Nanobody replacements at the ZapA interface

The target is the bacterial cell division protein ZapA: MNESVNNPVAIEIQIYGQTFKLRAPAHEHDRIRKAAKIVDDTMREVKSAQTTIDSCRLAIQSAFLIALDLLTLKDDIHAEAGLTEEVKRRVDNLTKKIEEFLSSQ

The starting nanobody, numbered sequentially along its chain, is: EVQLVESGGGLVQPGGSLRLSCAASGFILSRYLMSWVRQAPGKGLEWVSYIFGGVNLTNYADSVKGRFTISRDNSKNTLYLQMNSLRAEDTASYYCARRRLLSPYYDVWGQGTLVTVSS

The two are predicted to dock like this:
Amino acid sequence: MNESVNNPVAIEIQIYGQTFKLRAPAHEHDRIRKAAKIVDDTMREVKSAQTTIDSCRLAIQSAFLIALDLLTLKDDIHAEAGLTEEVKRRVDNLTKKIEEFLSSQ
Amino acid sequence: EVQLVESGGGLVQPGGSLRLSCAASGFILSRYLMSWVRQAPGKGLEWVSYIFGGVNLTNYADSVKGRFTISRDNSKNTLYLQMNSLRAEDTASYYCARRRLLSPYYDVWGQGTLVTVSS
């Protein structure tokens, strides 16, 4: 009997020199490693900008920056949805004007 | 429309100072990572400095630390680069650019402003 695709498998990640041992389905491991890289990159960037920051504040500030970027991404997605609706509205208006012109001939 | 417009470049003698401005429109400047990037004649792009306005996180290239200061004015939605103790090697076109903190690329660029440091 083969293992289920969803069977949890051990994965080890490192974030800023700290090792974390997790268990997750194998198909989730790439996503987990990508998340770890985002946090690690952010922490190294904050440290390079604030060389005297202690580790606790470094981790907290990094989490805060990631949250701020998430909010900006949500704002961008909302703005794109609004632009898409505006384009749809303009196409609908143009279609109606073309139909009115054609029916008057 | 999202736009960045640089100004303040010019000719200055070594040891002199200039302040560059980058006026942003169509977005809230403090929600993005804003950078100054320069291109010397015949060279590639060189990152100079950034500010992430949400928490005033700033950083500088080693070549400009202690001489350049990045800042912003939220009421004018404008980014600045104060350049002091200018050297001939600072001669370049200076661009401001925007990206999200976690994005690998800049999605909005200004047209650039030329700084020439010459005796």

All structures and effects on binding described here are computational predictions, not measurements.

What does R31N/L57F/R100H do to the starting nanobody, our first template? It is computed to be very unfavorable. The mutant has no reliable pose, so its contacts are unknown. It gives up the salt bridges from Arg31 in CDR1 to target Asp75 and from Arg100 in CDR3 to target Asp69, which may contribute.

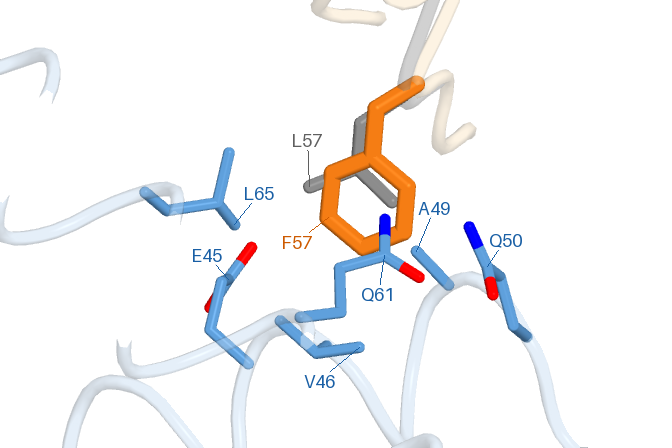
L57F overlaid on the template's pose near target Ala49 and Gln50, with old side chains gray, new ones orange and target residues blue. Here and below, any dashes link polar atoms that lie close in one sampled model; only those that persist from model to model count as bonds in the text.

How does T58A/R100Y fare? It is expected to be a much weaker binder, and cannot be placed with confidence. Thr58 in CDR2 only grazes target Ala49, whereas Arg100 lies against target Asp69, Thr72 and Leu73. Tyrosine lacks arginine's charge, but neither replacement can be blamed alone.

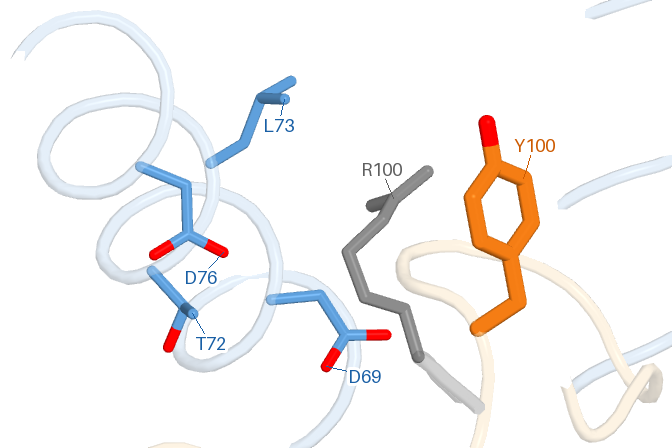
R100Y beside target Asp69, Thr72, Leu73 and Asp76.

What about R31Y/Y50H/V55T? The modelled interaction gets weaker. The pose shifts, and Tyr31 keeps a backbone hydrogen bond to target Thr72 but cannot bridge to Asp75. In CDR2, His50 loses the tyrosine's hydrogen bond and packing with target Glu45, while the more polar Thr55 retains target Phe64 but lets go of Leu65.

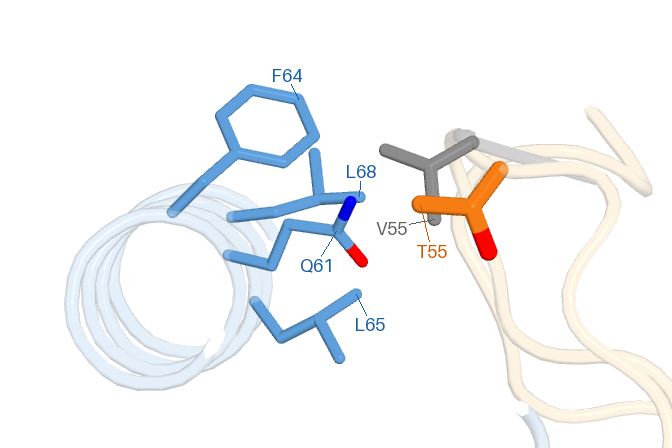
V55T near target Phe64 and Leu65.

Does R31Y/L57Y change the picture? It comes out far behind in the prediction, without a dependable pose. Leu57 in CDR2 rests against target Ala49 and Gln50, and a rigid aromatic ring may fit there poorly, though the Arg31 salt bridge is also gone.

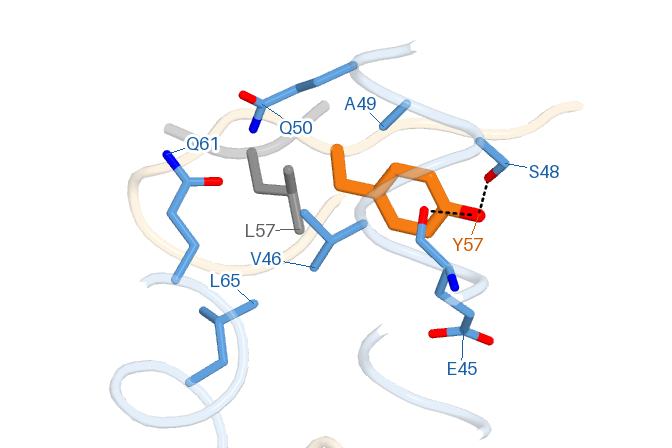
L57Y near target Ala49, Gln50 and Gln61.

What happens with G54K/L57D? It is expected to hurt badly, and no pose is convincing. Gly54 has no stable target contact, but lysine restricts the backbone of CDR2. Aspartate at 57 puts a charge where leucine met uncharged target residues, a plausible further cost.

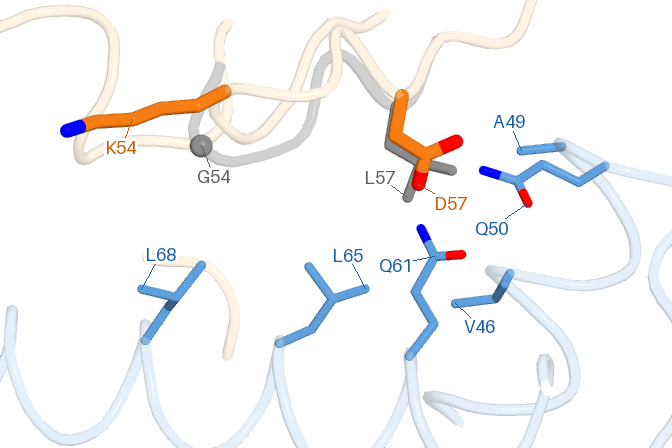
L57D and G54K overlaid on the template's pose near target Ala49, Gln50 and Leu68.

Where does G53A/R100Y/P104R land? It comes out far ahead in the prediction and becomes the template. Tyr100 keeps the packing against target Asp69, Thr72 and Leu73, exchanging the salt bridge for a hydrogen bond to Asp76. Ala53 brushes target Leu65 and Leu68, while Arg104 makes no lasting contact. Binder Phe52 gains target Glu45 and Val46, and binder Leu57 trades Ala49 for Gln61. Since R100Y fared poorly alongside T58A, its value seems to depend on context, perhaps on loop shape.

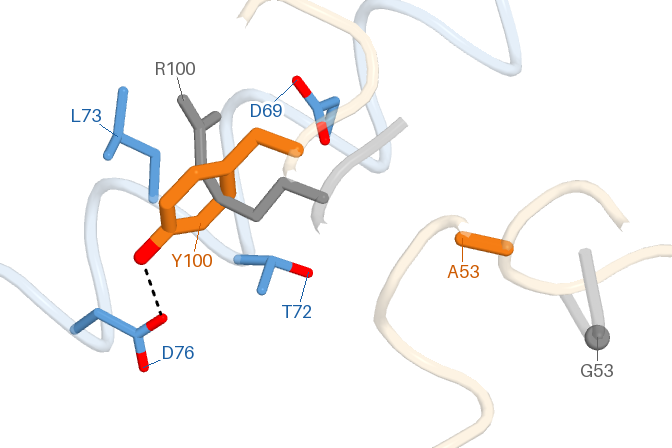
R100Y and G53A, with target Asp69, Thr72, Leu73 and Asp76.

How does L57S/L101F compare with this template? It is computed to be strongly unfavorable, with no trustworthy pose. Leu101 in CDR3 nestles against target Leu65, Ile66 and Asp69, and its backbone hydrogen-bonds to Asp69. Phenylalanine may be too bulky there, while serine removes most of the side chain at 57.

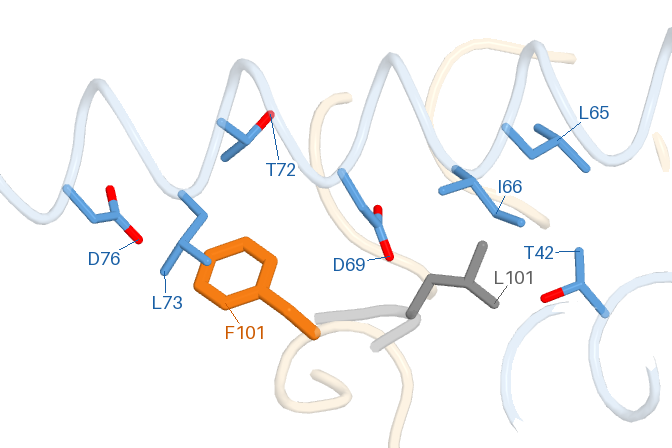
L101F near target Leu65, Ile66 and Asp69.

What is the effect of R31N/Y100H/L102V? The modelled interaction is about unchanged, and the template stays. Asn31 preserves the bond to target Thr72, which involves the backbone. His100 keeps the tyrosine's packing and hydrogen-bonds to target Asp69 as well as Asp76. Val102 still meets target Ile38 and Asp69, so each replacement seems able to do its predecessor's job.

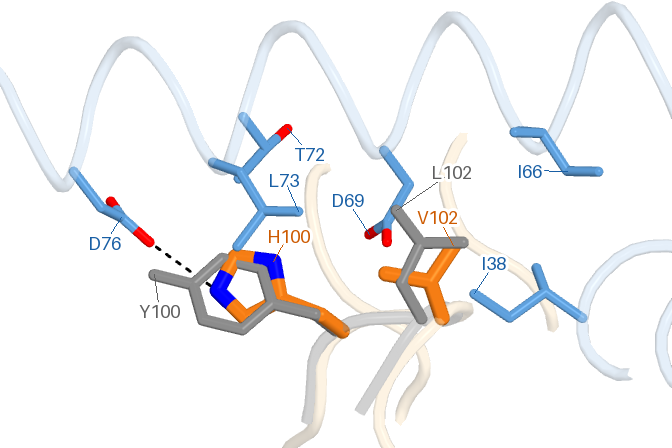
Y100H and L102V near target Ile38, Asp69 and Asp76.

And Y32H/F52Y? The modelled interaction gets much weaker. His32 in CDR1 only skims target Thr72 and loses the hydrogen bond to Asp76, perhaps for lack of reach. Tyr52 hydrogen-bonds to target Glu45 but gives up packing against Glu45 and Val46. Binder Arg99 gains a salt bridge to Glu45, yet binder residues 31, 55 and 57 lose contacts, and the new polar bonds apparently do not compensate.

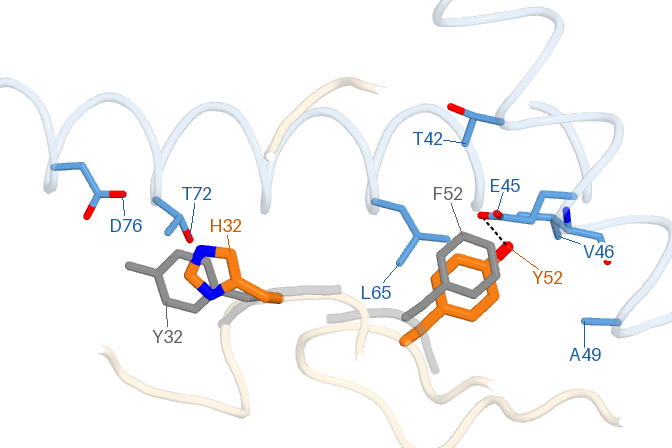
F52Y and Y32H with target Glu45, Val46, Thr72 and Asp76.

What follows from A53G/S103G/R104P? The mutant is expected to be a far weaker binder, and its placement is uncertain. These binder positions touch the target lightly or not at all, so contacts explain little. Tyr100 is still present, which suggests that it needs support from the surrounding loops.

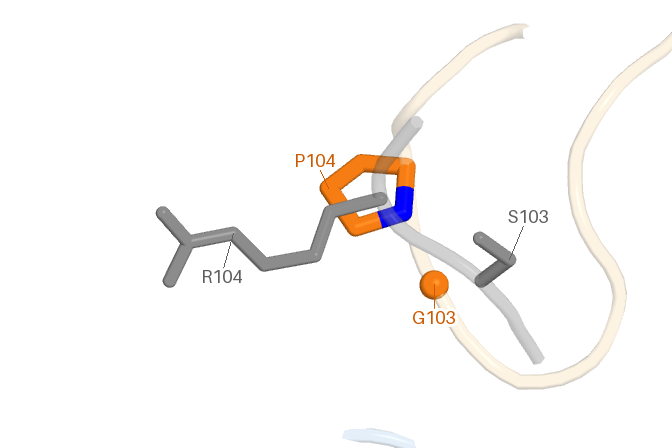
R104P and S103G overlaid on the template's pose, with no target residue close enough to draw.

How does Y50F/L57S perform? It comes out behind in the prediction. Phe50 still leans on target Glu45, though it has no hydroxyl to offer. Ser57 hydrogen-bonds to target Gln50 but loses the leucine's packing with Gln50 and Gln61. Binder Arg99 again pairs with Glu45, seemingly without repaying the loss.

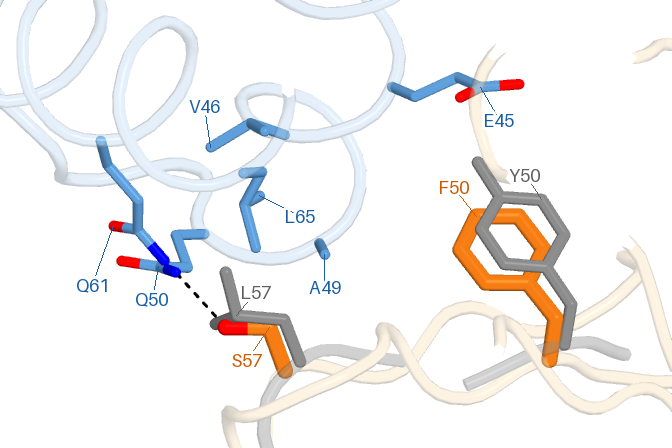
L57S and Y50F near target Glu45, Gln50 and Gln61.

What does S103I/R104K bring? It is computed to be favorable and is carried forward as the template. These CDR3 positions had no persistent contact, and now Ile103 grazes target Leu73 and Lys104 grazes target Asp41. Binder Tyr100 shifts its packing from Asp69 to Asp76. The pairings make chemical sense, nonpolar with nonpolar and positive near negative, but are too light to explain the gain with certainty.

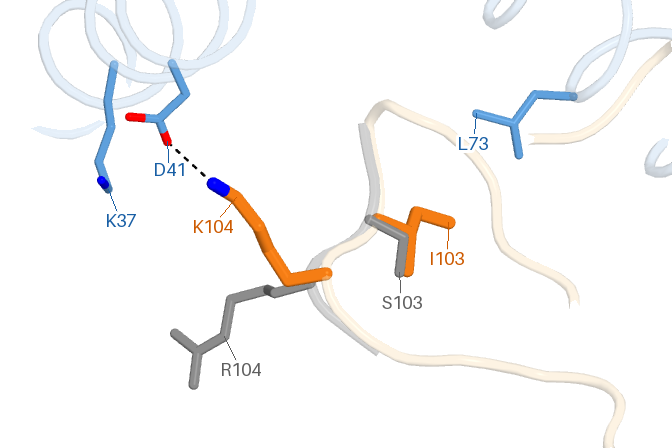
R104K and S103I with target Lys37, Asp41 and Leu73.

What becomes of Y32S/L101K? It is expected to hurt greatly, and yields no credible pose. Serine is probably too short to replace Tyr32 against target Thr72 and Asp76. Lysine at 101 might seem to suit target Asp69, but it also brings charge to the nonpolar Leu65 and Ile66.

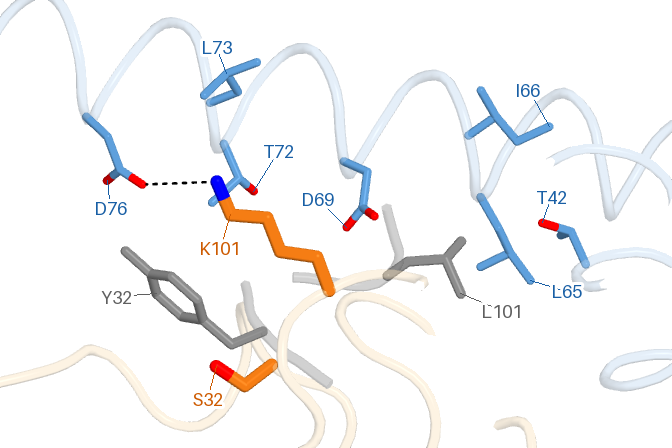
L101K and Y32S with target Leu65, Ile66, Asp69, Thr72 and Asp76.

Which way does G54P/L57F go? The modelled interaction gets weaker. Pro54 brushes target Leu68 much as glycine did. Phe57 leaves target Gln50 and Gln61 for Glu45, Val46, Ala49 and Leu65. Binder Phe52 loses Glu45 and Val46 while gaining Leu68, and binder Val55 loses Leu65, so the new ring appears to displace its neighbors.

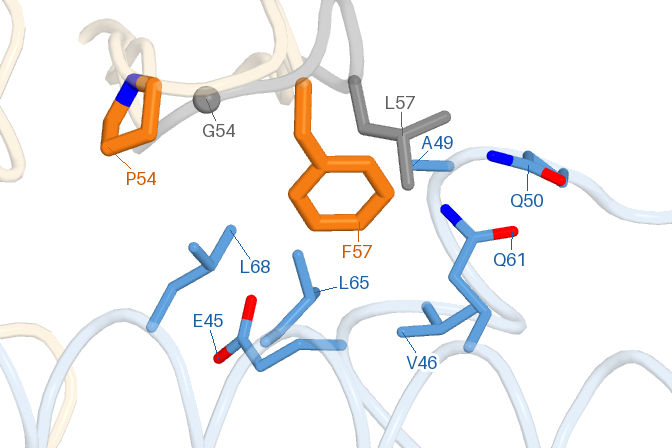
L57F and G54P near target Glu45, Val46, Leu65 and Leu68.

How does L101Y/I103M/K104D turn out? It is computed to be unfavorable. Tyr101 abandons target Leu65, Ile66 and Asp69 for Thr72, Leu73 and Asp76, while binder Tyr100 loses Thr72 and Leu73. Met103 just reaches target Ile38. Asp104 forms a salt bridge with target Lys37 but sits near the like-charged Asp41. Binder Arg31 and Arg99 also gain salt bridges, yet these seem not to offset the disturbed packing and binder Tyr50's lost hydrogen bond to Glu45.

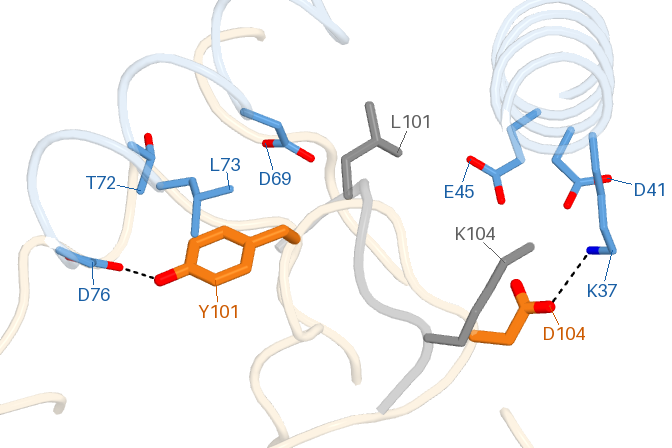
L101Y and K104D with target Lys37, Asp41, Thr72, Leu73 and Asp76.

What results from R31N/F52L/L102N? The mutant falls far behind in the prediction, with no settled pose. R31N was tolerated in an earlier combination, so suspicion falls on the others. Leu52 removes the ring that covers target Glu45, Val46 and Leu65, and Asn102 offers a polar amide to target Ile38 and Ile66.

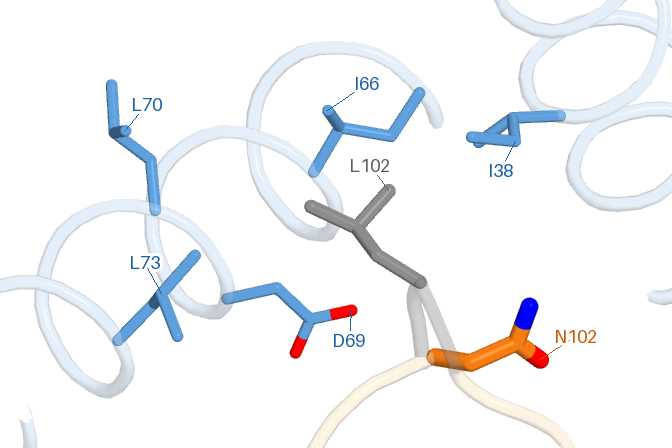
L102N near target Ile38, Ile66 and Asp69.

What about L57I/K104L? It is expected to be a weaker binder. Ile57 keeps target Gln50 and Gln61, but Leu104 loses the light touch on target Asp41. Binder Tyr50 and Asn59 lose hydrogen bonds to Glu45 and the Ala49 backbone, respectively, and binder Leu102 loses Ile38. Either replacement could be behind these indirect changes.

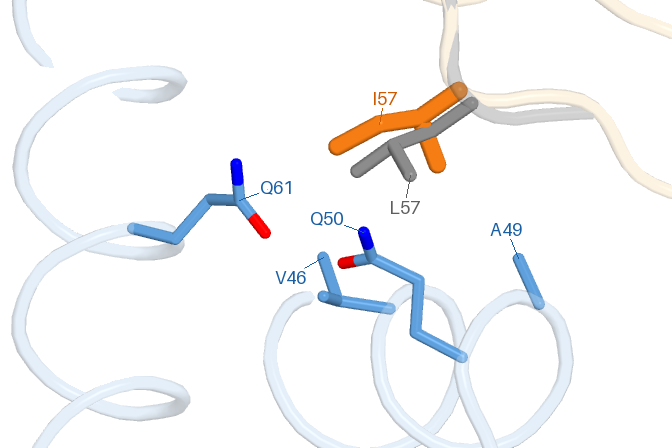
L57I near target Val46, Ala49, Gln50 and Gln61.

The best design overall carries G53A/R100Y/S103I/P104K relative to the start. It is predicted to be a much stronger binder, with moderate confidence in its interface.

Its sequence is: EVQLVESGGGLVQPGGSLRLSCAASGFILSRYLMSWVRQAPGKGLEWVSYIFAGVNLTNYADSVKGRFTISRDNSKNTLYLQMNSLRAEDTASYYCARRYLLIKYYDVWGQGTLVTVSS

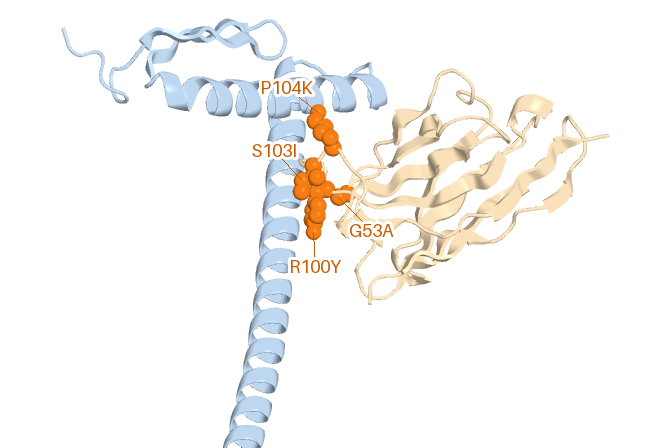
The final complex, with the target pale blue, the binder pale orange and side chains that differ from the start as orange spheres.

What does ZapA want from a binder? The predictions favor nonpolar side chains on its helical hydrophobic surface: binder Phe52 and Val55 at target Leu65, Leu101 at Leu65 and Ile66, and leucine or perhaps valine at binder position 102 beside target Ile38. Binder Leu57 is preferred against target Gln50 and Gln61.

Around this core they favor hydrogen-bonding side chains: binder Tyr32 and a tyrosine or histidine at 100 for target Asp76, Tyr50 for Glu45, and Asn59 for Ser48. The best designs also have binder Ala53 and a positive residue at 104, although these hardly touch the target.

The predictions argue against aromatic or charged residues at binder position 101, polar ones at 102, smaller ones at 32, replacing Phe52 or Leu57, and trading packing for salt bridges. Every mutant combines replacements, so each single-position preference remains an inference.